Q: The target is a BolA family transcriptional regulator from Candidatus Omnitrophota: MEPQEIERLVQETIRDAEVRVSDLTGTGDHFEIVVVSDSFRGKTLIEQHQLVQASVKSALDDGRIHAIQIRTATKEDKAKRQSADDGLRIVGE

The starting minibinder is: SLKRRIRRRYPRFIRELYKRIVNNPGAYSKRASSFSLRERERLAERAIDAALQFLVNNPELLLSDEVENIMMDVAQRAIIAAAQ

Predicted starting complex, target first:
């Protein structure tokens, strides 16, 4: 399965999603899926993962995808981490 | 034990993760979708234990605001590995 097709599946359900898909094994069936969306606001981490899992469920069920690793964040969380990363070396630890 | 202290700090996350793995193991790995209930329970226990053990081995991470994300990352890797 092509990474761009996974991105489209995610965006069909999570309309504002910024999606990055990586083929973990080079075999086109094990993917890391990173999704950034405001739709995750107010949801637990597991609820956020459930939304992503639901968006690609058809590809899991029919065997186009064998395994997925998911990471999620809100757009606010992504912006905060980029700003904190810029200053992280000053704080240490 | 440090594992028990971590469990008590994140009781809702760990309970929710356990239930998610037992009820829908195929969400992370298609191979796991055919697991029996007992296999799913063992998978959930192993995934959670792997996440806790990783934090025990890297205790400085407990000071961060990323502990649930770290546990979730380790648990997913353990599920995929165990389901092969």
């Amino acid at each position: 399965m092509e990474p761009q097709e996974i991105e489209r599946l995610v965006q069909e359900t999570i309309r504002d999603a910024e999606v990055r898909v990586s083929d973990l094994t080079g075999t086109g069936d094990h993917f890391e899926i990173v999704v950034v969306s405001d739709s995750f606001r107010g949801k637990t981490l597991i609820e956020q993962h459930q939304l992503v899992q639901a968006s690609v469920k058809s590809a899991l069920d029919d065997g186009r995808i064998h395994a997925i690793q998911i990471r999620t964040a809100t757009k606010e969380d992504k912006a905060k981490r980029q700003s904190a990363d810029d200053g992280l070396r000053i704080v240490g630890e | 034990s440090l594992k028990r202290r971590i469990r008590r700090r994140y009781p809702r996350f760990i309970r929710e993760l356990y239930k998610r793995i037992v009820n829908n193991p195929g969400a992370y790995s298609k191979r796991a979708s055919s697991f029996s209930l007992r296999e799913r329970e063992r998978l959930a226990e192993r995934a959670i234990d792997a996440a806790l053990q990783f934090l025990v081995n890297n205790p400085e991470l407990l000071l961060s605001d990323e502990v649930e994300n770290i546990m979730m990352d380790v648990a997913q890797r353990a599920i995929i590995a165990a389901a092969q």

Where do they meet?

A: The binder covers a target helix bearing L45, I46, H49, Q50 and Q53, the stretch from D61 to H66, and the strand from A67 to R71. All structures and outcomes here are computed predictions, not measurements.

Q: Does R20K+K30Y leave binding intact?

A: Binder R20 touches target I46, Q50 and Q53, while binder K30 meets target D61, G63 and H66. Predicted binding is essentially untouched, so the starting design remains the parent, the best so far. K20 keeps arginine's partners. Y30 loses the hydrogen bond to target D61 but retains backbone pairing with H66, which may matter more.

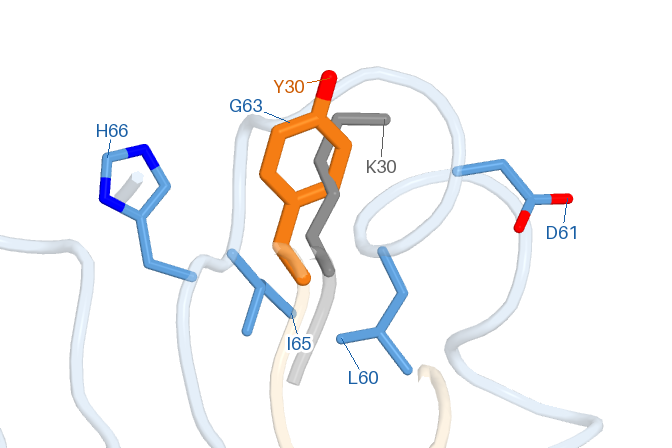
K30Y, with the old side chain gray, the new one orange, and target L60, D61, G63, I65 and H66 blue. Only one of the repeated predictions is pictured each time, with dashes for its possible hydrogen bonds; the description keeps to bonds found in a majority of the models.

Q: Assess whether R31K+M72F damages binding.

A: Binder R31 has no lasting contact; M72, in helix 6, rests against target L45 and H49. Predicted binding suffers. F72 also reaches target I46, so the ring may fit awkwardly despite touching more, though neither change is isolated.

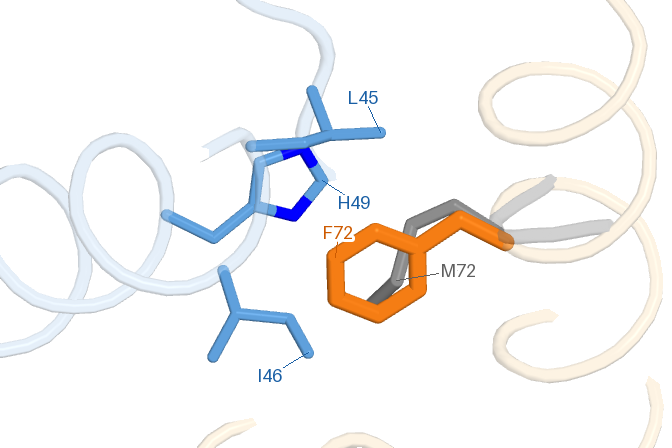
M72F beside target L45, I46 and H49.

Q: Does F54K+A78V bind less well than the parent?

A: Neither F54, in binder helix 4, nor A78, in helix 6, steadily touches the target. The variant is predicted to bind better and becomes the parent. The new residues also stay clear. Target R71 loses both a salt bridge with binder D73 and a like-charge encounter with binder R77, leaving the gain without a clear explanation.

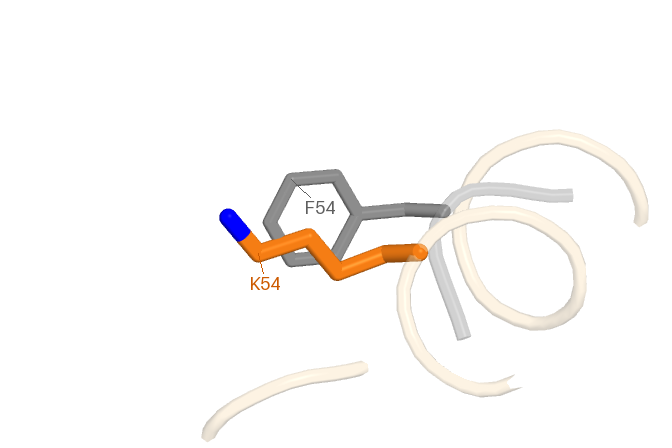
F54K, with no target residue near enough to draw.

Q: Is K30M+M72Q a better binder?

A: In this parent, K30 hydrogen-bonds to the backbone of target L60 and D61, and M72 contacts target L45, I46 and H49. The variant is predicted to be far poorer. M30 cannot make those bonds, and Q72 trades contact with target I46 for a hydrogen bond to H49. Either could contribute.

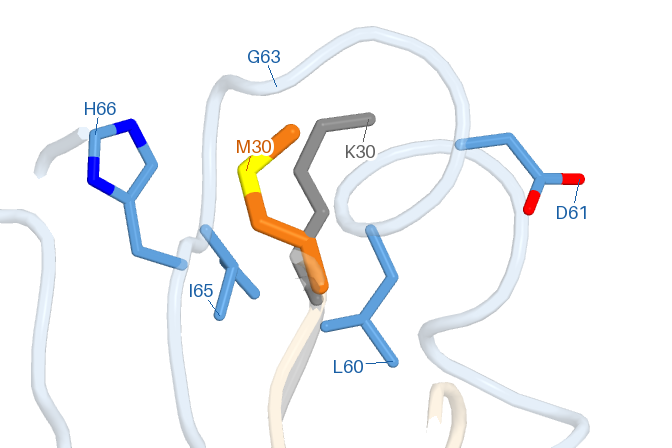
K30M beside target L60, D61, G63, I65 and H66.

Q: What's the verdict on M72Q alone?

A: It replaces the same methionine against target L45, I46 and H49, and predicted binding is much weaker. Glutamine again bonds to target H49 and leaves I46. This change suffices for a large loss, probably because a polar amide suits that greasy patch poorly.

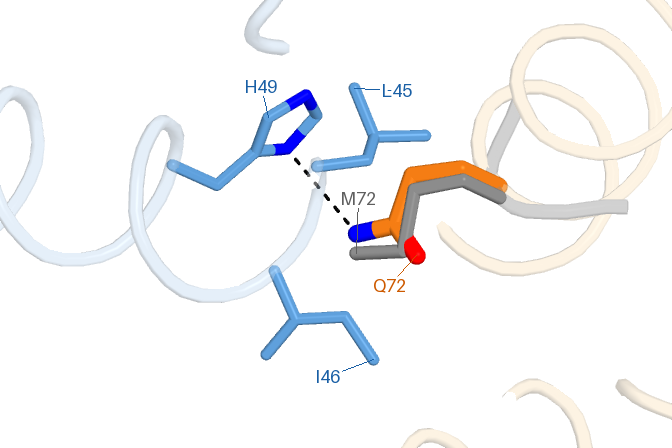
M72Q beside target L45, I46 and H49.

Q: Does L17E+Q76R leave binding intact?

A: Binder L17 touches target I46; binder Q76 lies against target Q69 and I70, hydrogen-bonding to the latter's backbone. Predicted binding is severely impaired. The binder cannot be placed reliably, so new contacts are unknown. Charge beside a hydrophobic residue and disruption at the strand are both plausible causes.

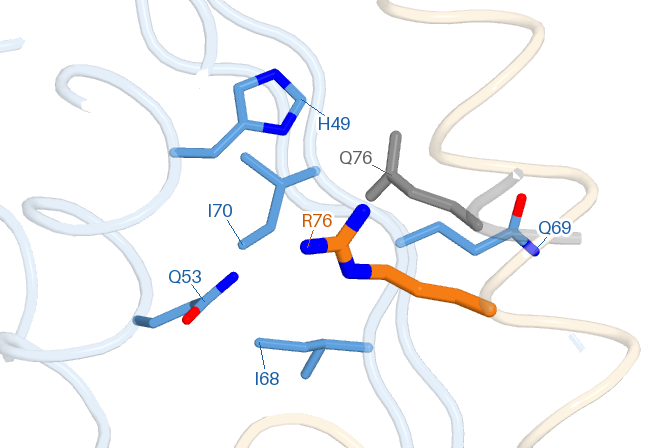
Q76R with target H49, Q53, I68, Q69 and I70.

Q: Does R20L+Q76W damage binding?

A: Binder R20 spans target I46, Q50 and Q53, and binder Q76 holds the target strand. Modelled binding suffers greatly. L20 retains only target Q50, while W76 bonds to the backbone of target I68 instead of I70. The bulky ring may distort the fit, but this step cannot separate the changes.

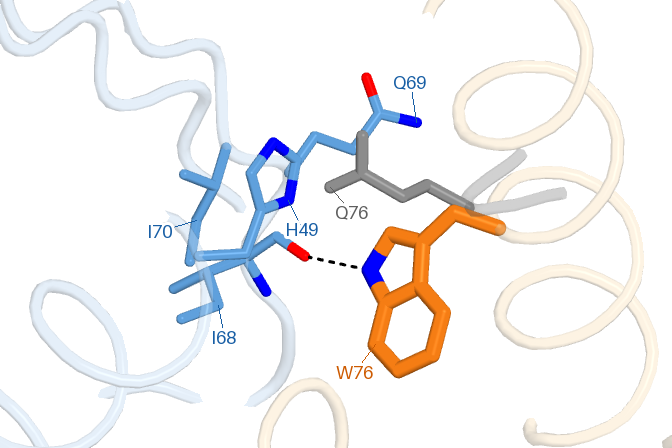
Q76W beside target H49, I68, Q69 and I70.

Q: Does L63R bind less well?

A: L63, in binder helix 5, has no persistent target partner. The variant is expected to bind just as well, and the parent stays. Arginine finds no partner either, which probably explains the tolerance.

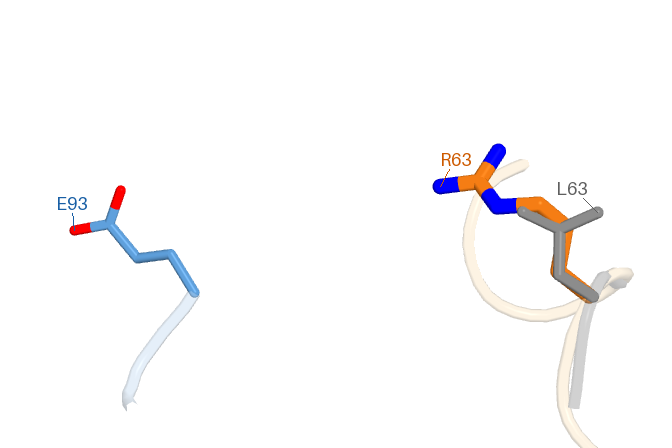
L63R with target E93.

Q: Is L17D+N69D better than the parent?

A: Binder L17 leans on target I46, and binder N69 grazes target L45 and R81. The prediction is a poorer binder. D69 gains packing with target L45 and a salt bridge to R81, but D17 hardly reaches target I46, and binder R20 loses target Q50 and Q53. Those losses along helix 2 may outweigh the new bridge.

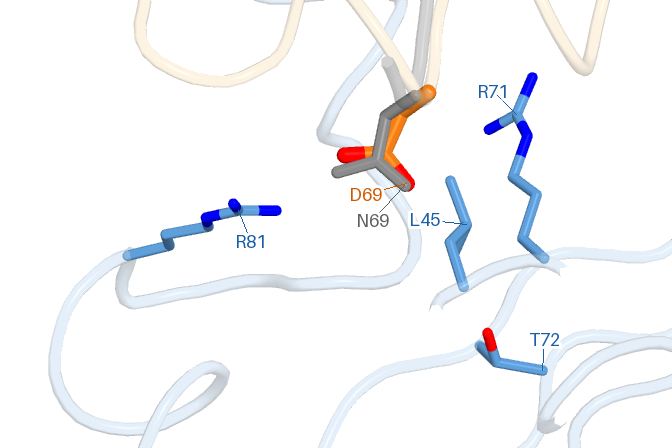
N69D beside target L45, R71, T72 and R81.

Q: What's the verdict on F13P?

A: F13, in binder helix 2, sits against target I46. The change is strongly unfavorable for predicted binding. Proline makes no lasting contact, and binder L17 and R20 lose target I46 and Q50, respectively. It removes a hydrophobic ring and may also disturb the helix.

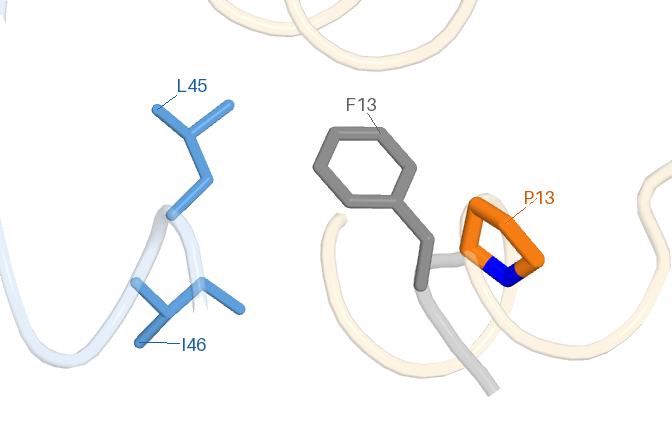
F13P beside target L45 and I46.

Q: Does F13G+A27T leave binding intact?

A: Binder F13 covers target I46, and A27, in a binder loop, touches target Q53. Predicted binding is badly impaired. G13 loses contact, binder E16 and L17 also leave target I46, and T27 shifts to target H49. As with proline, losing the ring is a likely cause, though threonine may contribute.

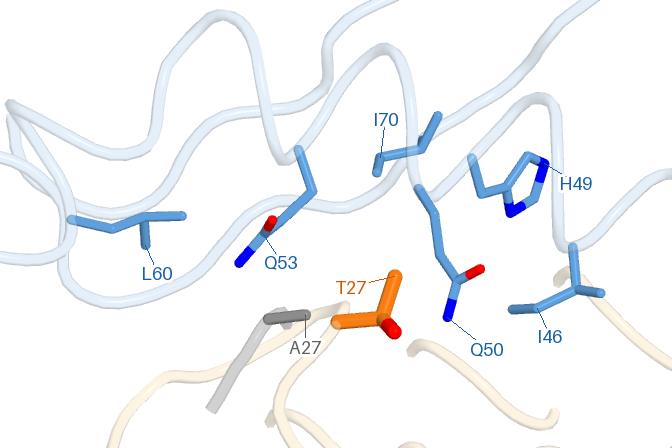
A27T with target I46, H49, Q50, Q53, L60 and I70.

Q: Assess whether R77F damages binding.

A: R77, in binder helix 6, only brushes target Q69. Computed binding is stable, and the parent is kept. Phenylalanine makes no sustained contact, suggesting a peripheral position.

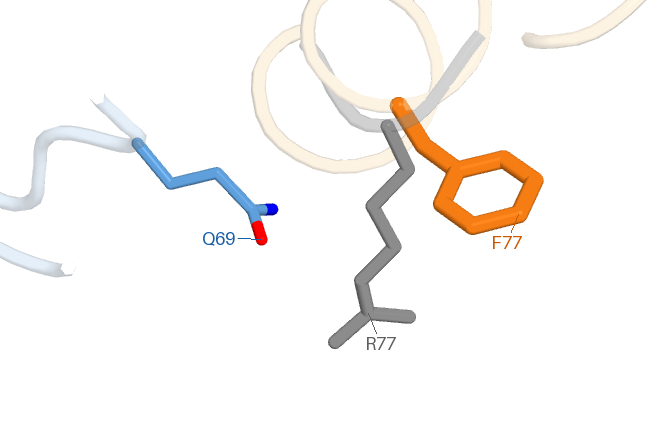
R77F beside target Q69.

Q: Does E68V+Q76W bind less well?

A: Binder E68 skims target L45, while binder Q76 bonds to the backbone of target I70. The variant is predicted to bind far less well, with no dependable arrangement to inspect. Every variant replacing Q76 so far fares badly, which implicates it, although each carries another change.

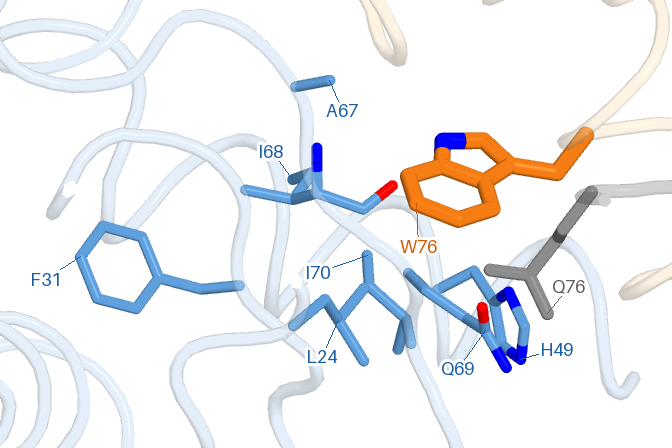
Q76W with target L24, F31, H49 and A67 to I70.

Q: Is K30R+E41R a better binder?

A: K30, in binder helix 3, bonds to the backbone of target L60, D61 and H66; binder E41, in helix 4, has no steady partner. This is the better binder in the prediction, and the new parent. R30 keeps those bonds and adds packing against target L60, R41 stays clear, and binder D73 regains its salt bridge with target R71. Arginine may fit the target loop more snugly, but neither change can take sole credit.

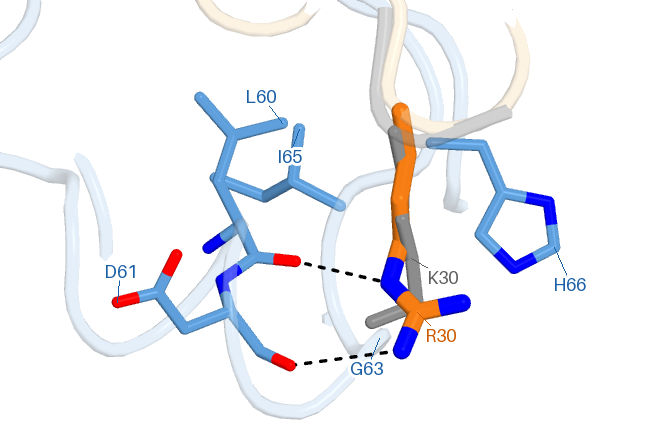
K30R beside target L60, D61, G63, I65 and H66.

Q: What's the verdict on A27S+R30S?

A: Binder A27 touches target Q53, and binder R30 engages target L60, D61, G63 and H66. Predicted binding is unchanged, so the parent stands. S27 keeps its contact. S30 holds only target H66, adding a hydrogen bond to its backbone, while binder R31 settles against that histidine, perhaps compensating.

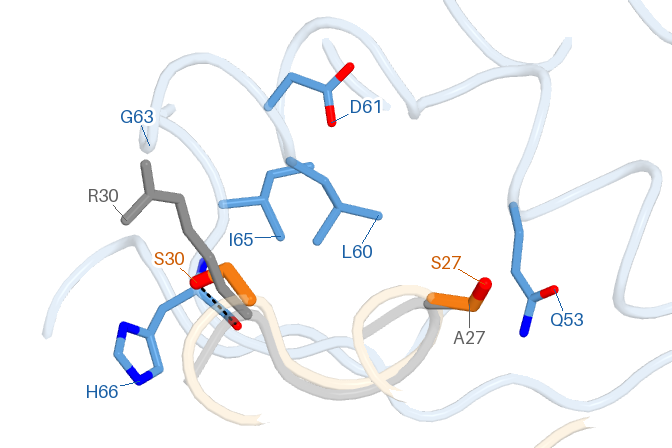
R30S and A27S with target Q53, L60, D61, G63, I65 and H66.

Q: Does R20A+Y28D leave binding intact?

A: Binder R20 and Y28 both hydrogen-bond to target Q53, and Y28 pairs backbones with target I68. Modelled binding is essentially untouched, and the changes are not kept. A20 scarcely touches the target, but D28 preserves both of tyrosine's hydrogen bonds. Neither large side chain appears essential.

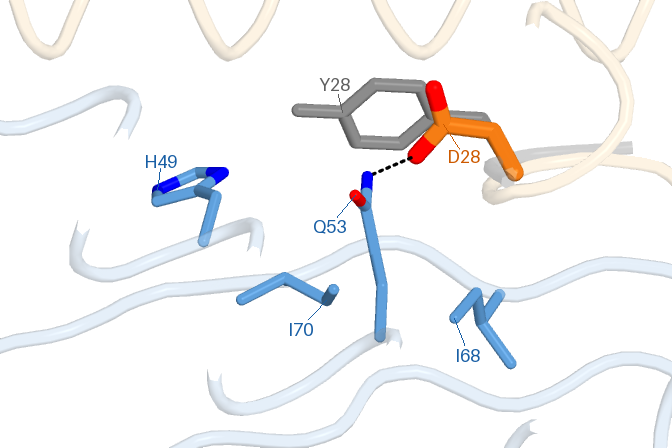
Y28D beside target H49, Q53, I68 and I70.

Q: Assess whether R20S damages binding.

A: Binder R20 lies across target I46 and Q50 and bonds to Q53. Predicted binding improves, and the change is kept. Serine only grazes target I46 and Q50, while binder Y28 loses target Q53 and binder R30 loses its packing against target L60. The contacts do not explain the gain.

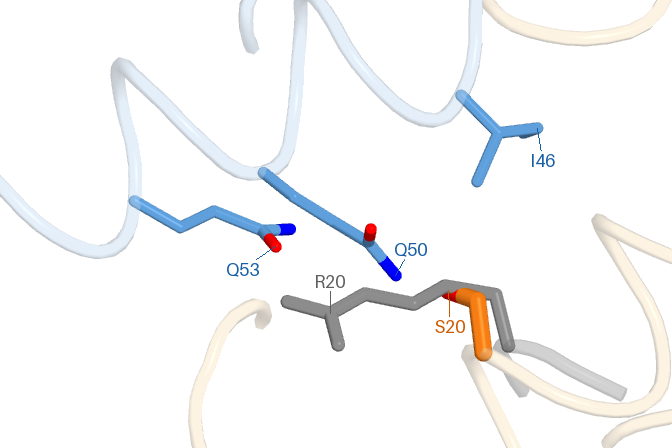
R20S beside target I46, Q50 and Q53.

Q: Which design is best overall?

A: The one carrying R20S+K30R+E41R+F54K+A78V, which has a confidently modelled interface and is predicted to bind far better than the start: SLKRRIRRRYPRFIRELYKSIVNNPGAYSRRASSFSLRERRRLAERAIDAALQKLVNNPELLLSDEVENIMMDVAQRVIIAAAQ

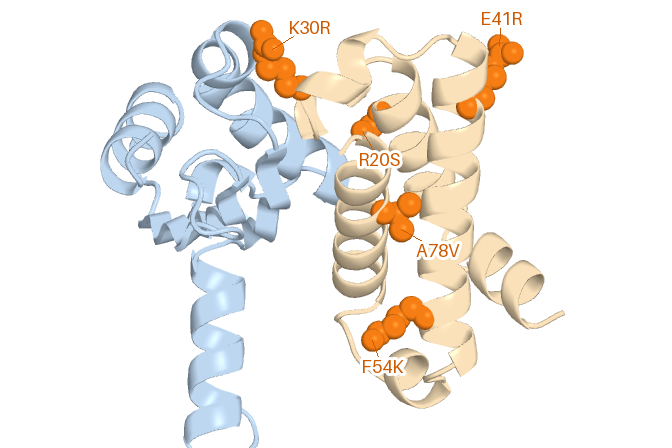
The final complex, with the target pale blue, the binder pale orange and side chains differing from the start as orange spheres.

Q: What does this target want from a binder?

A: The predictions favor hydrophobic cover for target L45 and I46, supplied by binder F13, L17 and M72. Single changes support F13 and M72; the evidence for L17 comes from pairs.

They also favor hydrogen bonds to the target's backbone: binder Q76 to target I70, the backbone of binder position 28 to target I68, and binder position 30 to target L60, D61 and H66. The best design has arginine at 30, though variants there that keep the pairing with target H66 can hold level. Small, polar serine is preferred over arginine at binder position 20, and changes away from the interface can help.

In the binder, the predictions argue against proline at 13 and glutamine at 72 and, less directly, against glycine at 13, acids at 17, phenylalanine at 72, and arginine or tryptophan at 76.